Student: The target is 3-deoxy-D-manno-octulosonate 8-phosphate phosphatase KdsC, from an Elusimicrobiota bacterium.

Its sequence is: MKKQDAAKRAKKIKLVLMDVDGVLTDGHMYHVPGPEGHMVEFKGFHALDGIGLRLLRVFGVQTGVITGRRSPATEGRARSLGMRYIFMGFLAKVPPYEKILAQAGVKPEEVAYIGDDWTDIPVMNRIGLACAPANAVPEVKKKAHYVSLQRGGSGAVREICEFILKSQGRWPRVMEMVESGQWDPLPRETPVVENAHH

The starting nanobody is: QVQLVESGGGLVQPGGSLRLSCVASGFTYSGEYINWFRQAPGKEREFVAGVDLNDGSTYYADSVKGRFTVSRDDAKNTVYLQMNSLKPEDTGVYYCKRLNLLTLRGLWGQGTQVTVSS

Modelled complex:
Amino acid sequence: MKKQDAAKRAKKIKLVLMDVDGVLTDGHMYHVPGPEGHMVEFKGFHALDGIGLRLLRVFGVQTGVITGRRSPATEGRARSLGMRYIFMGFLAKVPPYEKILAQAGVKPEEVAYIGDDWTDIPVMNRIGLACAPANAVPEVKKKAHYVSLQRGGSGAVREICEFILKSQGRWPRVMEMVESGQWDPLPRETPVVENAHH
Amino acid sequence: QVQLVESGGGLVQPGGSLRLSCVASGFTYSGEYINWFRQAPGKEREFVAGVDLNDGSTYYADSVKGRFTVSRDDAKNTVYLQMNSLKPEDTGVYYCKRLNLLTLRGLWGQGTQVTVSS
């Protein structure tokens, strides 16, 4: 595999965008009965990803999601993670990607995208670092510059965050923050939230 | 029950070399690292260099990059720090630390003195 090429690409990254289901989650659809008999969807998110995404923000790398599904669980998690871009309900992902690119003021080569399924391929063909979790479909893995050894919802996003930060030479500072327990402050940002319904 | 034992410190002239060893037994799983820190008198411990035990990637503080190299001998459960082109500012006690980044638990060695005397 071309890990040296992926590391060279990772040095340029200023924005990390990702799918939710099968990337931040394991891809399963979980439901419980609500109080009035309506089914309520919930999602499981891995805690390890939270530290990885926080570290990206410490070093000025913005984060966001583009998902084909609209979910309060997704919005809640993305907000708690301090994500700048929260775009839900977009099965066709290039238009929201282009809007985000313009708003972030970054070049395509400065964007990483984490995807697991066919709907992610058009964006993965347009950015500087294409990444996939271990559970990604074979066609997505073939397009990826970096394929995580971990599955979505089980540390794949964490591994990719670590790879980017290591490639950017940030890891000595990360180790100092972990050792001291004193974390650098986070940027204050208001998220951009868009839903495709309408 | 697993201990870290550093060795290889000593007195060396500027421009000289030393190789430190850190013997660290046990299993490797996701999130495990061996890091070298150093502490000069009256200063806080500072990161020097380290290795990710899962994928073998290495990383260095700017002050030592190009002069120090981390390597491993897995058969001996040993991580080495090869220190070349030593400077007086490299003087201090060198510690290895095994850190699990998932649990944030770590184990320190006792330290080995490195003195670079002009």

Tutor: Every structure and outcome here is a computational prediction, judged at the binding interface rather than measured.

Student: The first mutant makes the binder swaps Y33R and Y59T. Y33 hydrogen-bonds to target E162 and K166 and rests against W171 and M175, while Y59 touches W171. What happens?

Tutor: The modelled interaction gets weaker. No reliable pose emerges, so the new contacts are unknown. Removing two rings from target W171 together may be the cost.

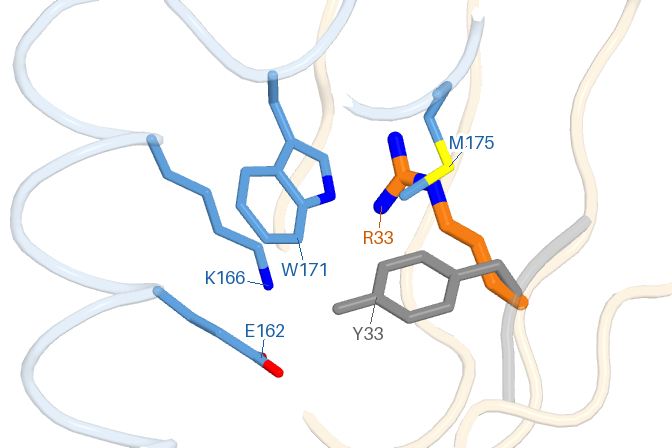
Y33R is overlaid on the earlier pose near target E162, K166, W171 and M175, with the old side chain gray, the new one orange and target residues blue. Dashes in these pictures mark polar contacts in a single prediction; the text counts only contacts that most of the models share.

Student: What about Y33W, S57G and L104Y? Y33 has those same contacts, S57 grazes target K166, and L104 grazes target V178.

Tutor: This also gives a weaker modelled interaction than the start. The binder's placement is uncertain, and no single swap can be blamed.

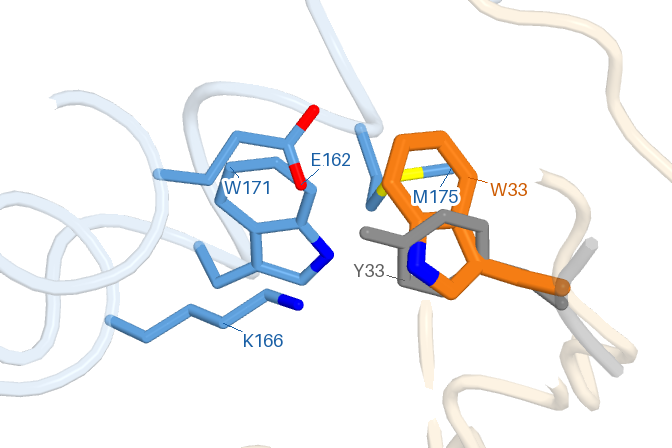
Y33W is shown beside target E162, K166, W171 and M175.

Student: And Y33R, Y59K and L101W? All three original residues touch target W171, and L101 also meets target V178.

Tutor: The modelled interaction weakens, without a dependable pose. Changing three neighbours of W171 may disturb the fit around its ring.

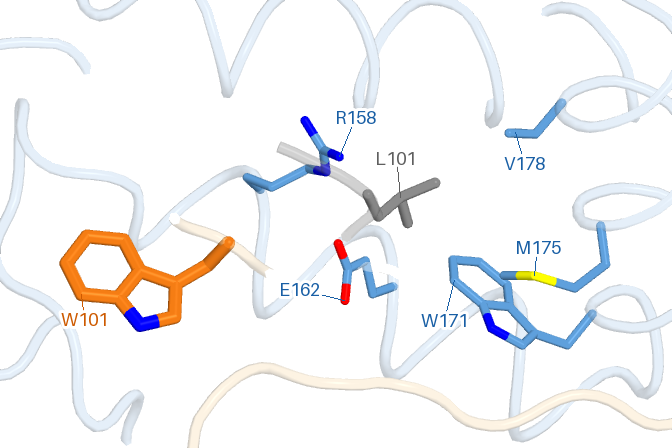
L101W is overlaid on the earlier pose near target R158, E162, W171, M175 and V178.

Student: Next come N54G and S57Y in CDR2. N54 has no lasting target contact, and S57 only brushes target K166.

Tutor: The modelled interaction gets much stronger, and both swaps enter the running best. Y57 lies against target K166 and W171 and hydrogen-bonds to the K166 backbone, while G54 makes no steady contact. A ring plausibly covers surface that serine cannot reach, though glycine's flexibility could contribute too.

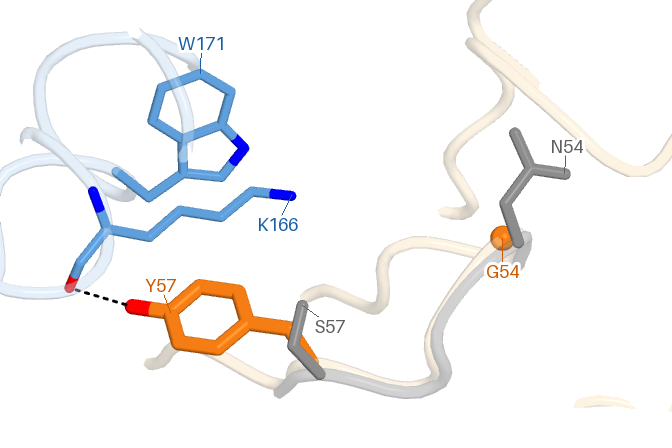
S57Y and N54G are shown with target K166 and W171.

Student: From there, what do Y59R and L99I do? Y59 now touches target W171, P172 and M175, and L99 touches target V178.

Tutor: They leave the modelled interaction much weaker and the pose unresolved. Charged arginine may suit that nonpolar patch poorly, or isoleucine's branching may fit badly.

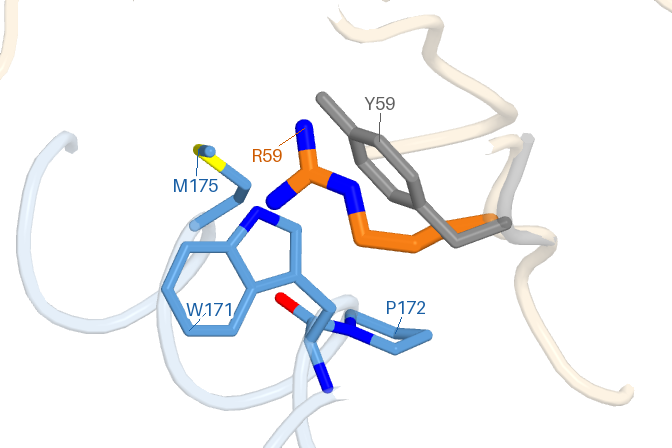
Y59R is overlaid on the earlier pose beside target W171, P172 and M175.

Student: How about Y57D alone? The tyrosine has its backbone hydrogen bond and sits on target K166 and W171.

Tutor: The modelled interaction becomes much weaker, with no trustworthy pose. An acid near lysine might seem attractive, but this site appears to favor a broad ring over a short, charged side chain.

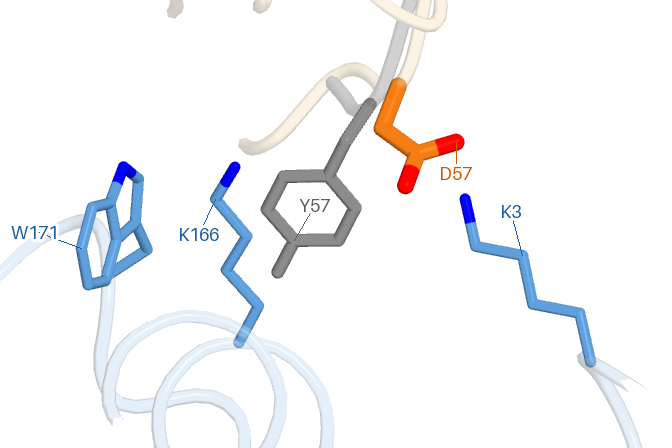
Y57D is shown with target K3, K166 and W171.

Student: Take D52Y, Y57Q and L101R. D52 forms a salt bridge with target K166, and Y57 covers K166 and W171. L101 touches target W171 and V178, and its backbone hydrogen-bonds to target R158.

Tutor: A much weaker modelled interaction results, and the binder cannot be placed reliably. Removing both the acid and the ring beside K166 is a possible cause, but the swaps cannot be separated.

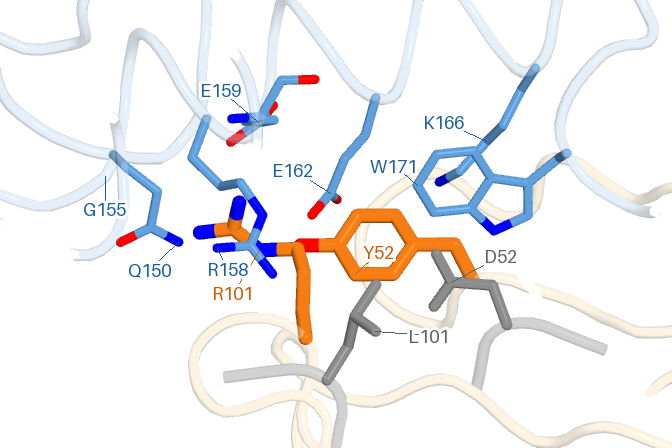
L101R and D52Y are shown with target residues including R158, E162, K166 and W171.

Student: What if L101F alone replaces that leucine on target W171 and V178?

Tutor: The modelled interaction is about the same, so the running best keeps leucine. F101 retains the backbone bond and touches target L55, R158, E162, W171, V174 and V178. Wider contact does not necessarily improve a prediction.

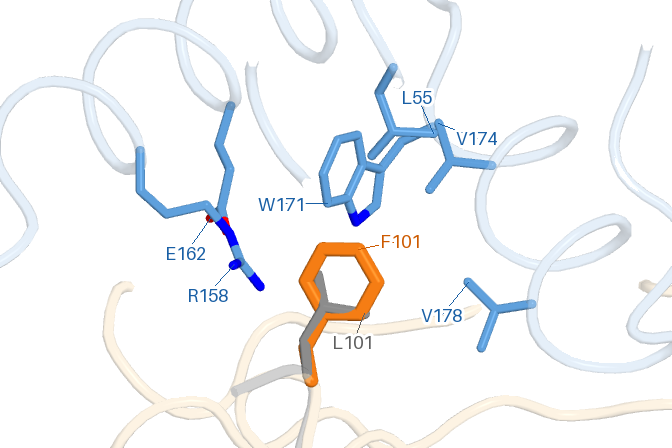
L101F is shown among target L55, R158, E162, W171, V174 and V178.

Student: And I34M with Y57S? I34 has no steady target contact, while Y57 lies on target K166 and W171.

Tutor: The modelled interaction weakens sharply. S57 hydrogen-bonds to K166 but lacks the ring's packing, and M34 stays out of steady contact. Binder Y33 loses its bond to K166, and Y59 loses target M175. Binder D55 gains a salt bridge to K166 and L104 meets target V178, apparently without compensating. The missing ring is the likelier cause.

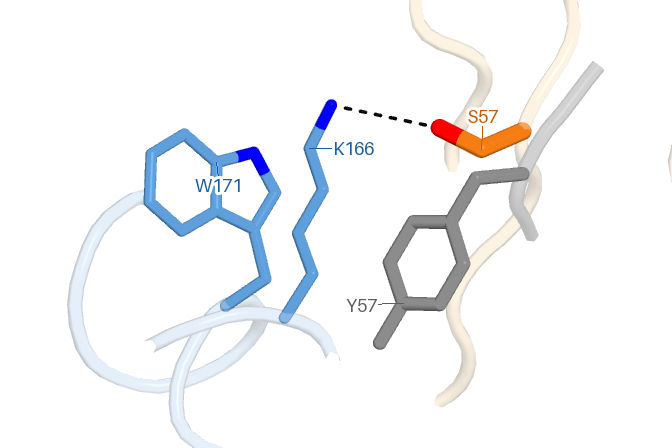
Y57S is shown beside target K166 and W171.

Student: What about Y33F and D52T? Y33 hydrogen-bonds to target E162 and K166, and D52 pairs with that lysine.

Tutor: The modelled interaction is much weaker, and the pose is uncertain. Dropping the hydroxyl and the negative charge together may leave those target charges short of partners.

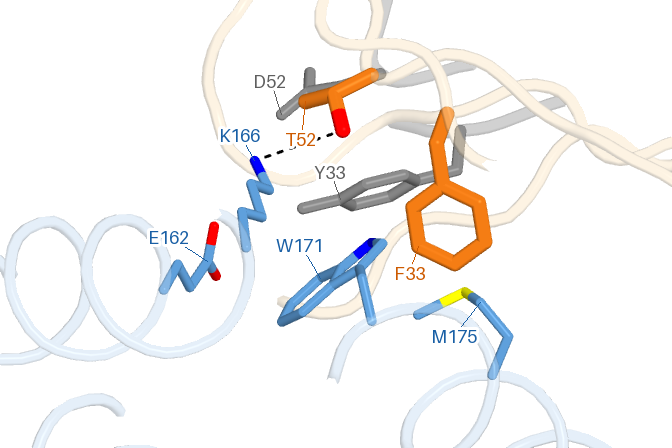
Y33F and D52T are shown with target E162, K166, W171 and M175.

Student: Then Y33L and L99V? Besides its hydrogen bonds, Y33 touches target W171 and M175, and L99 meets target V178.

Tutor: This pair greatly weakens the modelled interaction and yields no convincing pose. Both side chains shrink and nothing replaces the polar contacts, so either swap could matter.

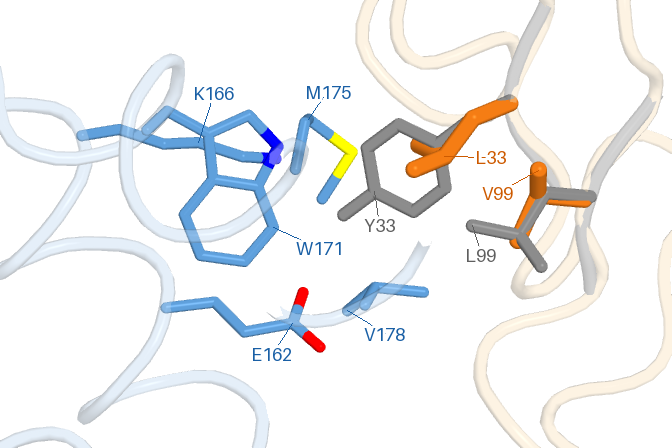
Y33L and L99V are shown with target E162, K166, W171, M175 and V178.

Student: Another mutant combines Y57S, L99F and L101F. Y57 covers target K166 and W171, both leucines touch target V178, and L101 also reaches W171.

Tutor: The modelled interaction gets much weaker, with no settled placement. Since L101F alone changes little and the other mutants losing Y57 fare badly, Y57S is the main suspect.

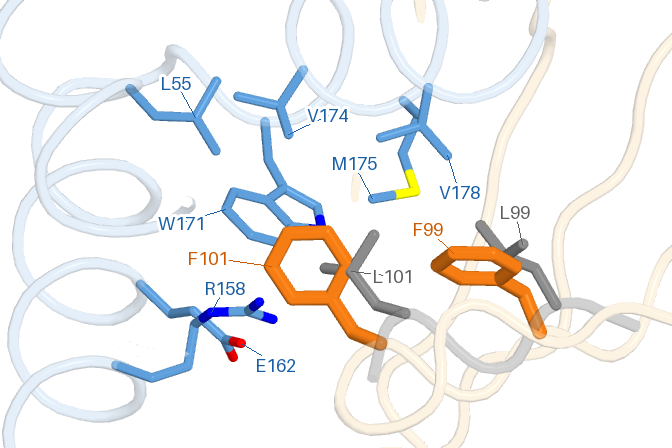
L101F and L99F are shown with target residues including R158, W171, M175 and V178.

Student: Suppose the swaps are Y57F and L99F, replacing the tyrosine bonded to target K166 and the leucine on target V178?

Tutor: The modelled interaction holds roughly level, and neither is kept. F57 still lies on K166 and W171 without the hydrogen bond, and F99 still meets V178. This suggests that the ring at 57 matters more than its hydroxyl.

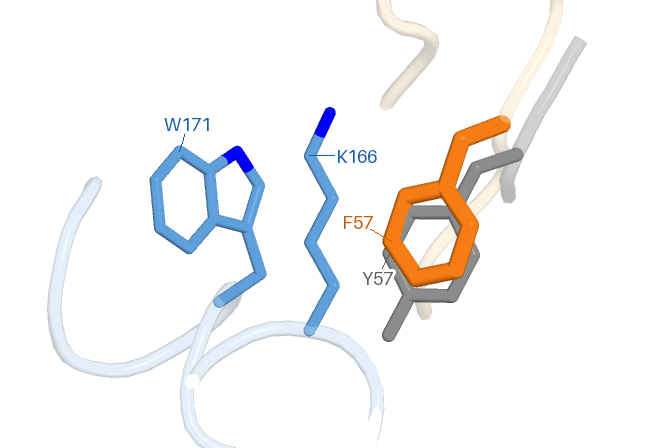
Y57F is shown beside target K166 and W171.

Student: Now Y33N, L101R and L102F. Y33 bonds to target E162 and K166 and touches W171 and M175. L101 contacts target R158, W171 and V178, and L102 touches target L48.

Tutor: The modelled interaction gets stronger, and all three join the running best. N33 keeps only M175. R101 lies against E162 and W171 and forms a salt bridge with E162, despite the nearby positive R158 and K166. F102 touches L48 and R158, and binder D55 gains a salt bridge to K166. These charge pairs may take over the tyrosine's polar role, though no swap is isolated.

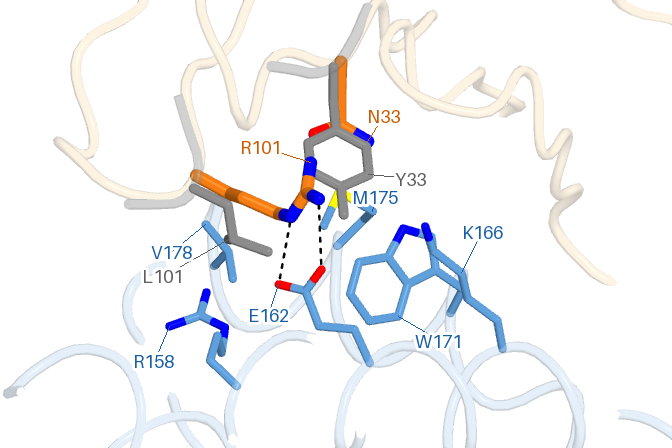
L101R and Y33N are shown with target R158, E162, K166, W171, M175 and V178.

Student: What follows from Y57F, Y59F and L99I? Y57 still contacts target K166 and W171, Y59 covers target W171, P172 and M175, and L99 meets target V178.

Tutor: The modelled interaction becomes much weaker. All three replacements touch the same partners, and only the hydrogen bond at 57 disappears, so the contacts do not explain so large a loss.

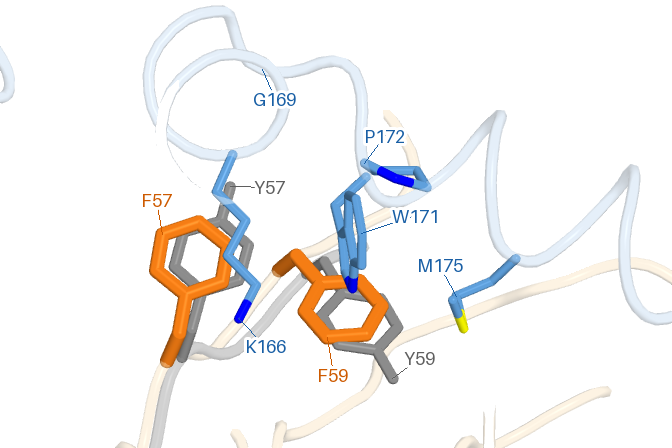
Y59F and Y57F are shown with target K166, G169, W171, P172 and M175.

Student: And N33Y, R101F and F102W? N33 touches target M175, R101 pairs with target E162, and F102 meets target L48 and R158.

Tutor: Together they weaken the modelled interaction. Y33 regains its hydrogen bonds, F101 spreads over a wider patch, W102 adds target G155, and binder L99 reaches M175. However, the salt bridges from binder R101 and D55 vanish, which may outweigh the added packing.

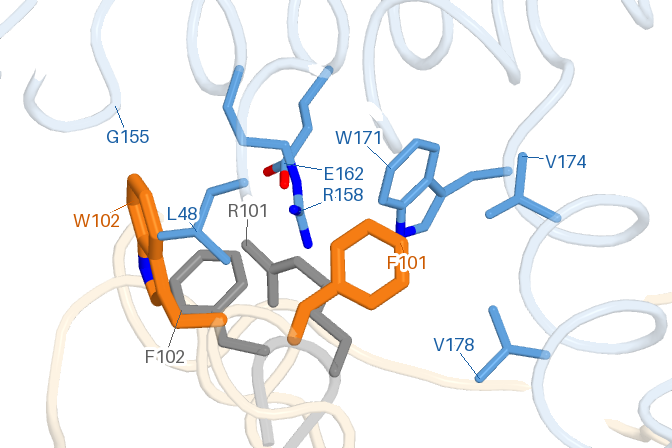
R101F and F102W are shown with target residues including L48, G155, R158, E162 and W171.

Student: What does Y57F do by itself, given tyrosine's packing against target K166 and W171 and its bond to the K166 backbone?

Tutor: It strengthens the modelled interaction and enters the running best. F57 keeps the packing without the bond. The contacts do not explain the gain, though burying a hydroxyl can cost more than its bond returns. The earlier loss with Y57F, Y59F and L99I therefore seems to involve one or both of the other swaps.

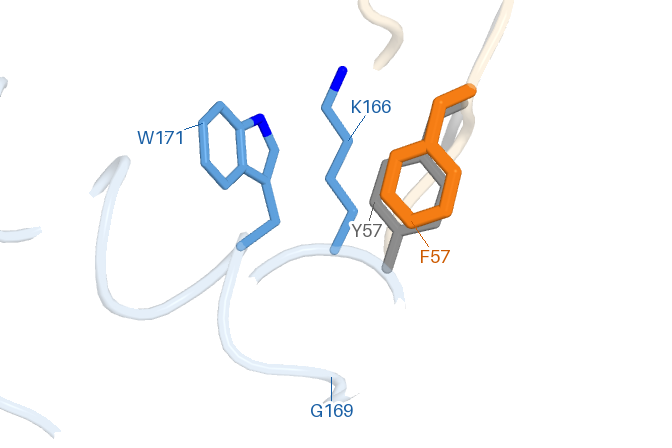
Y57F is shown with target K166, G169 and W171.

Student: How about Y29S and F102W? Y29 has no stable target contact, and F102 rests on target L48 and R158.

Tutor: The modelled interaction gets weaker, so neither is kept. W102 touches L48 but loses R158, and S29 makes no steady contact. The bulkier ring may fit less well, though an indirect effect of Y29S remains possible.

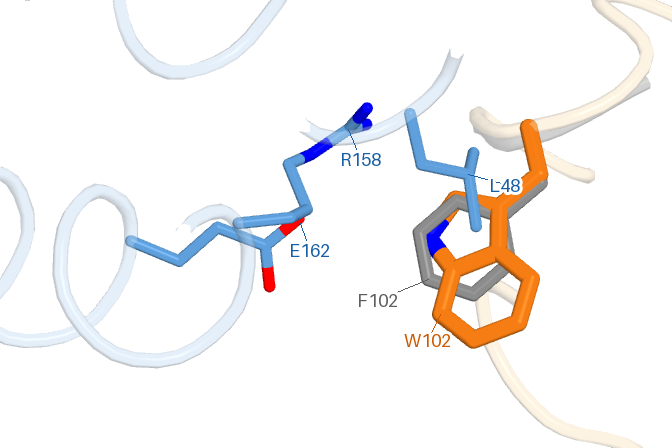
F102W is shown with target L48, R158 and E162.

Student: Which design is best overall?

Tutor: The one carrying Y33N, N54G, S57F, L101R and L102F. Its modelled interaction is much stronger than the starting design's, and its interface is predicted with confidence.

Its sequence is: QVQLVESGGGLVQPGGSLRLSCVASGFTYSGENINWFRQAPGKEREFVAGVDLGDGFTYYADSVKGRFTVSRDDAKNTVYLQMNSLKPEDTGVYYCKRLNRFTLRGLWGQGTQVTVSS

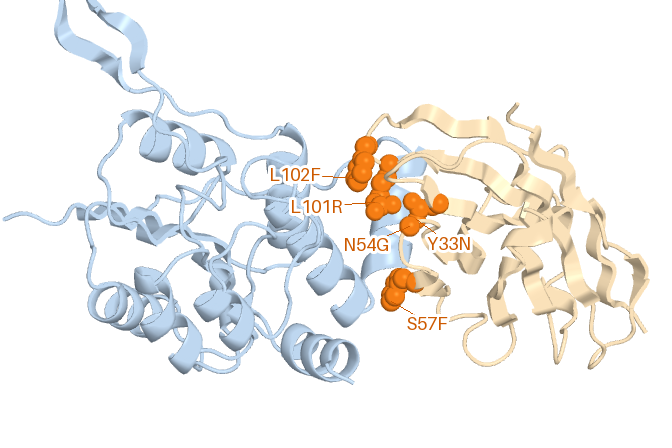
The whole final complex shows the target in pale blue and the binder in pale orange, with side chains that differ from the start as orange spheres.

Student: So what does this target want from a binder?

Tutor: The predictions favor nonpolar cover over the target's helical patch of W171, P172, M175 and V178, with matching charges around it. The clearest preference is an aromatic ring at binder position 57, with phenylalanine ahead of tyrosine in the final setting. Binder Y59, L99 and framework F47 cover more of that patch, N33 and N35 touch target M175, and F102 reaches target L48 and R158.

For charge, the favored design pairs binder D52 and D55 with target K166, and binder R101 with target E162. Binder K97 pairs with target E179, flanked by binder F37 and W108, though no mutant tests those three.

The predictions argue against small or polar replacements for the ring at 57. Less certainly, because the swaps come in groups, they disfavor replacing D52 or Y59, isoleucine or valine at 99, tryptophan at 102, and removing Y33 without giving target E162 another partner.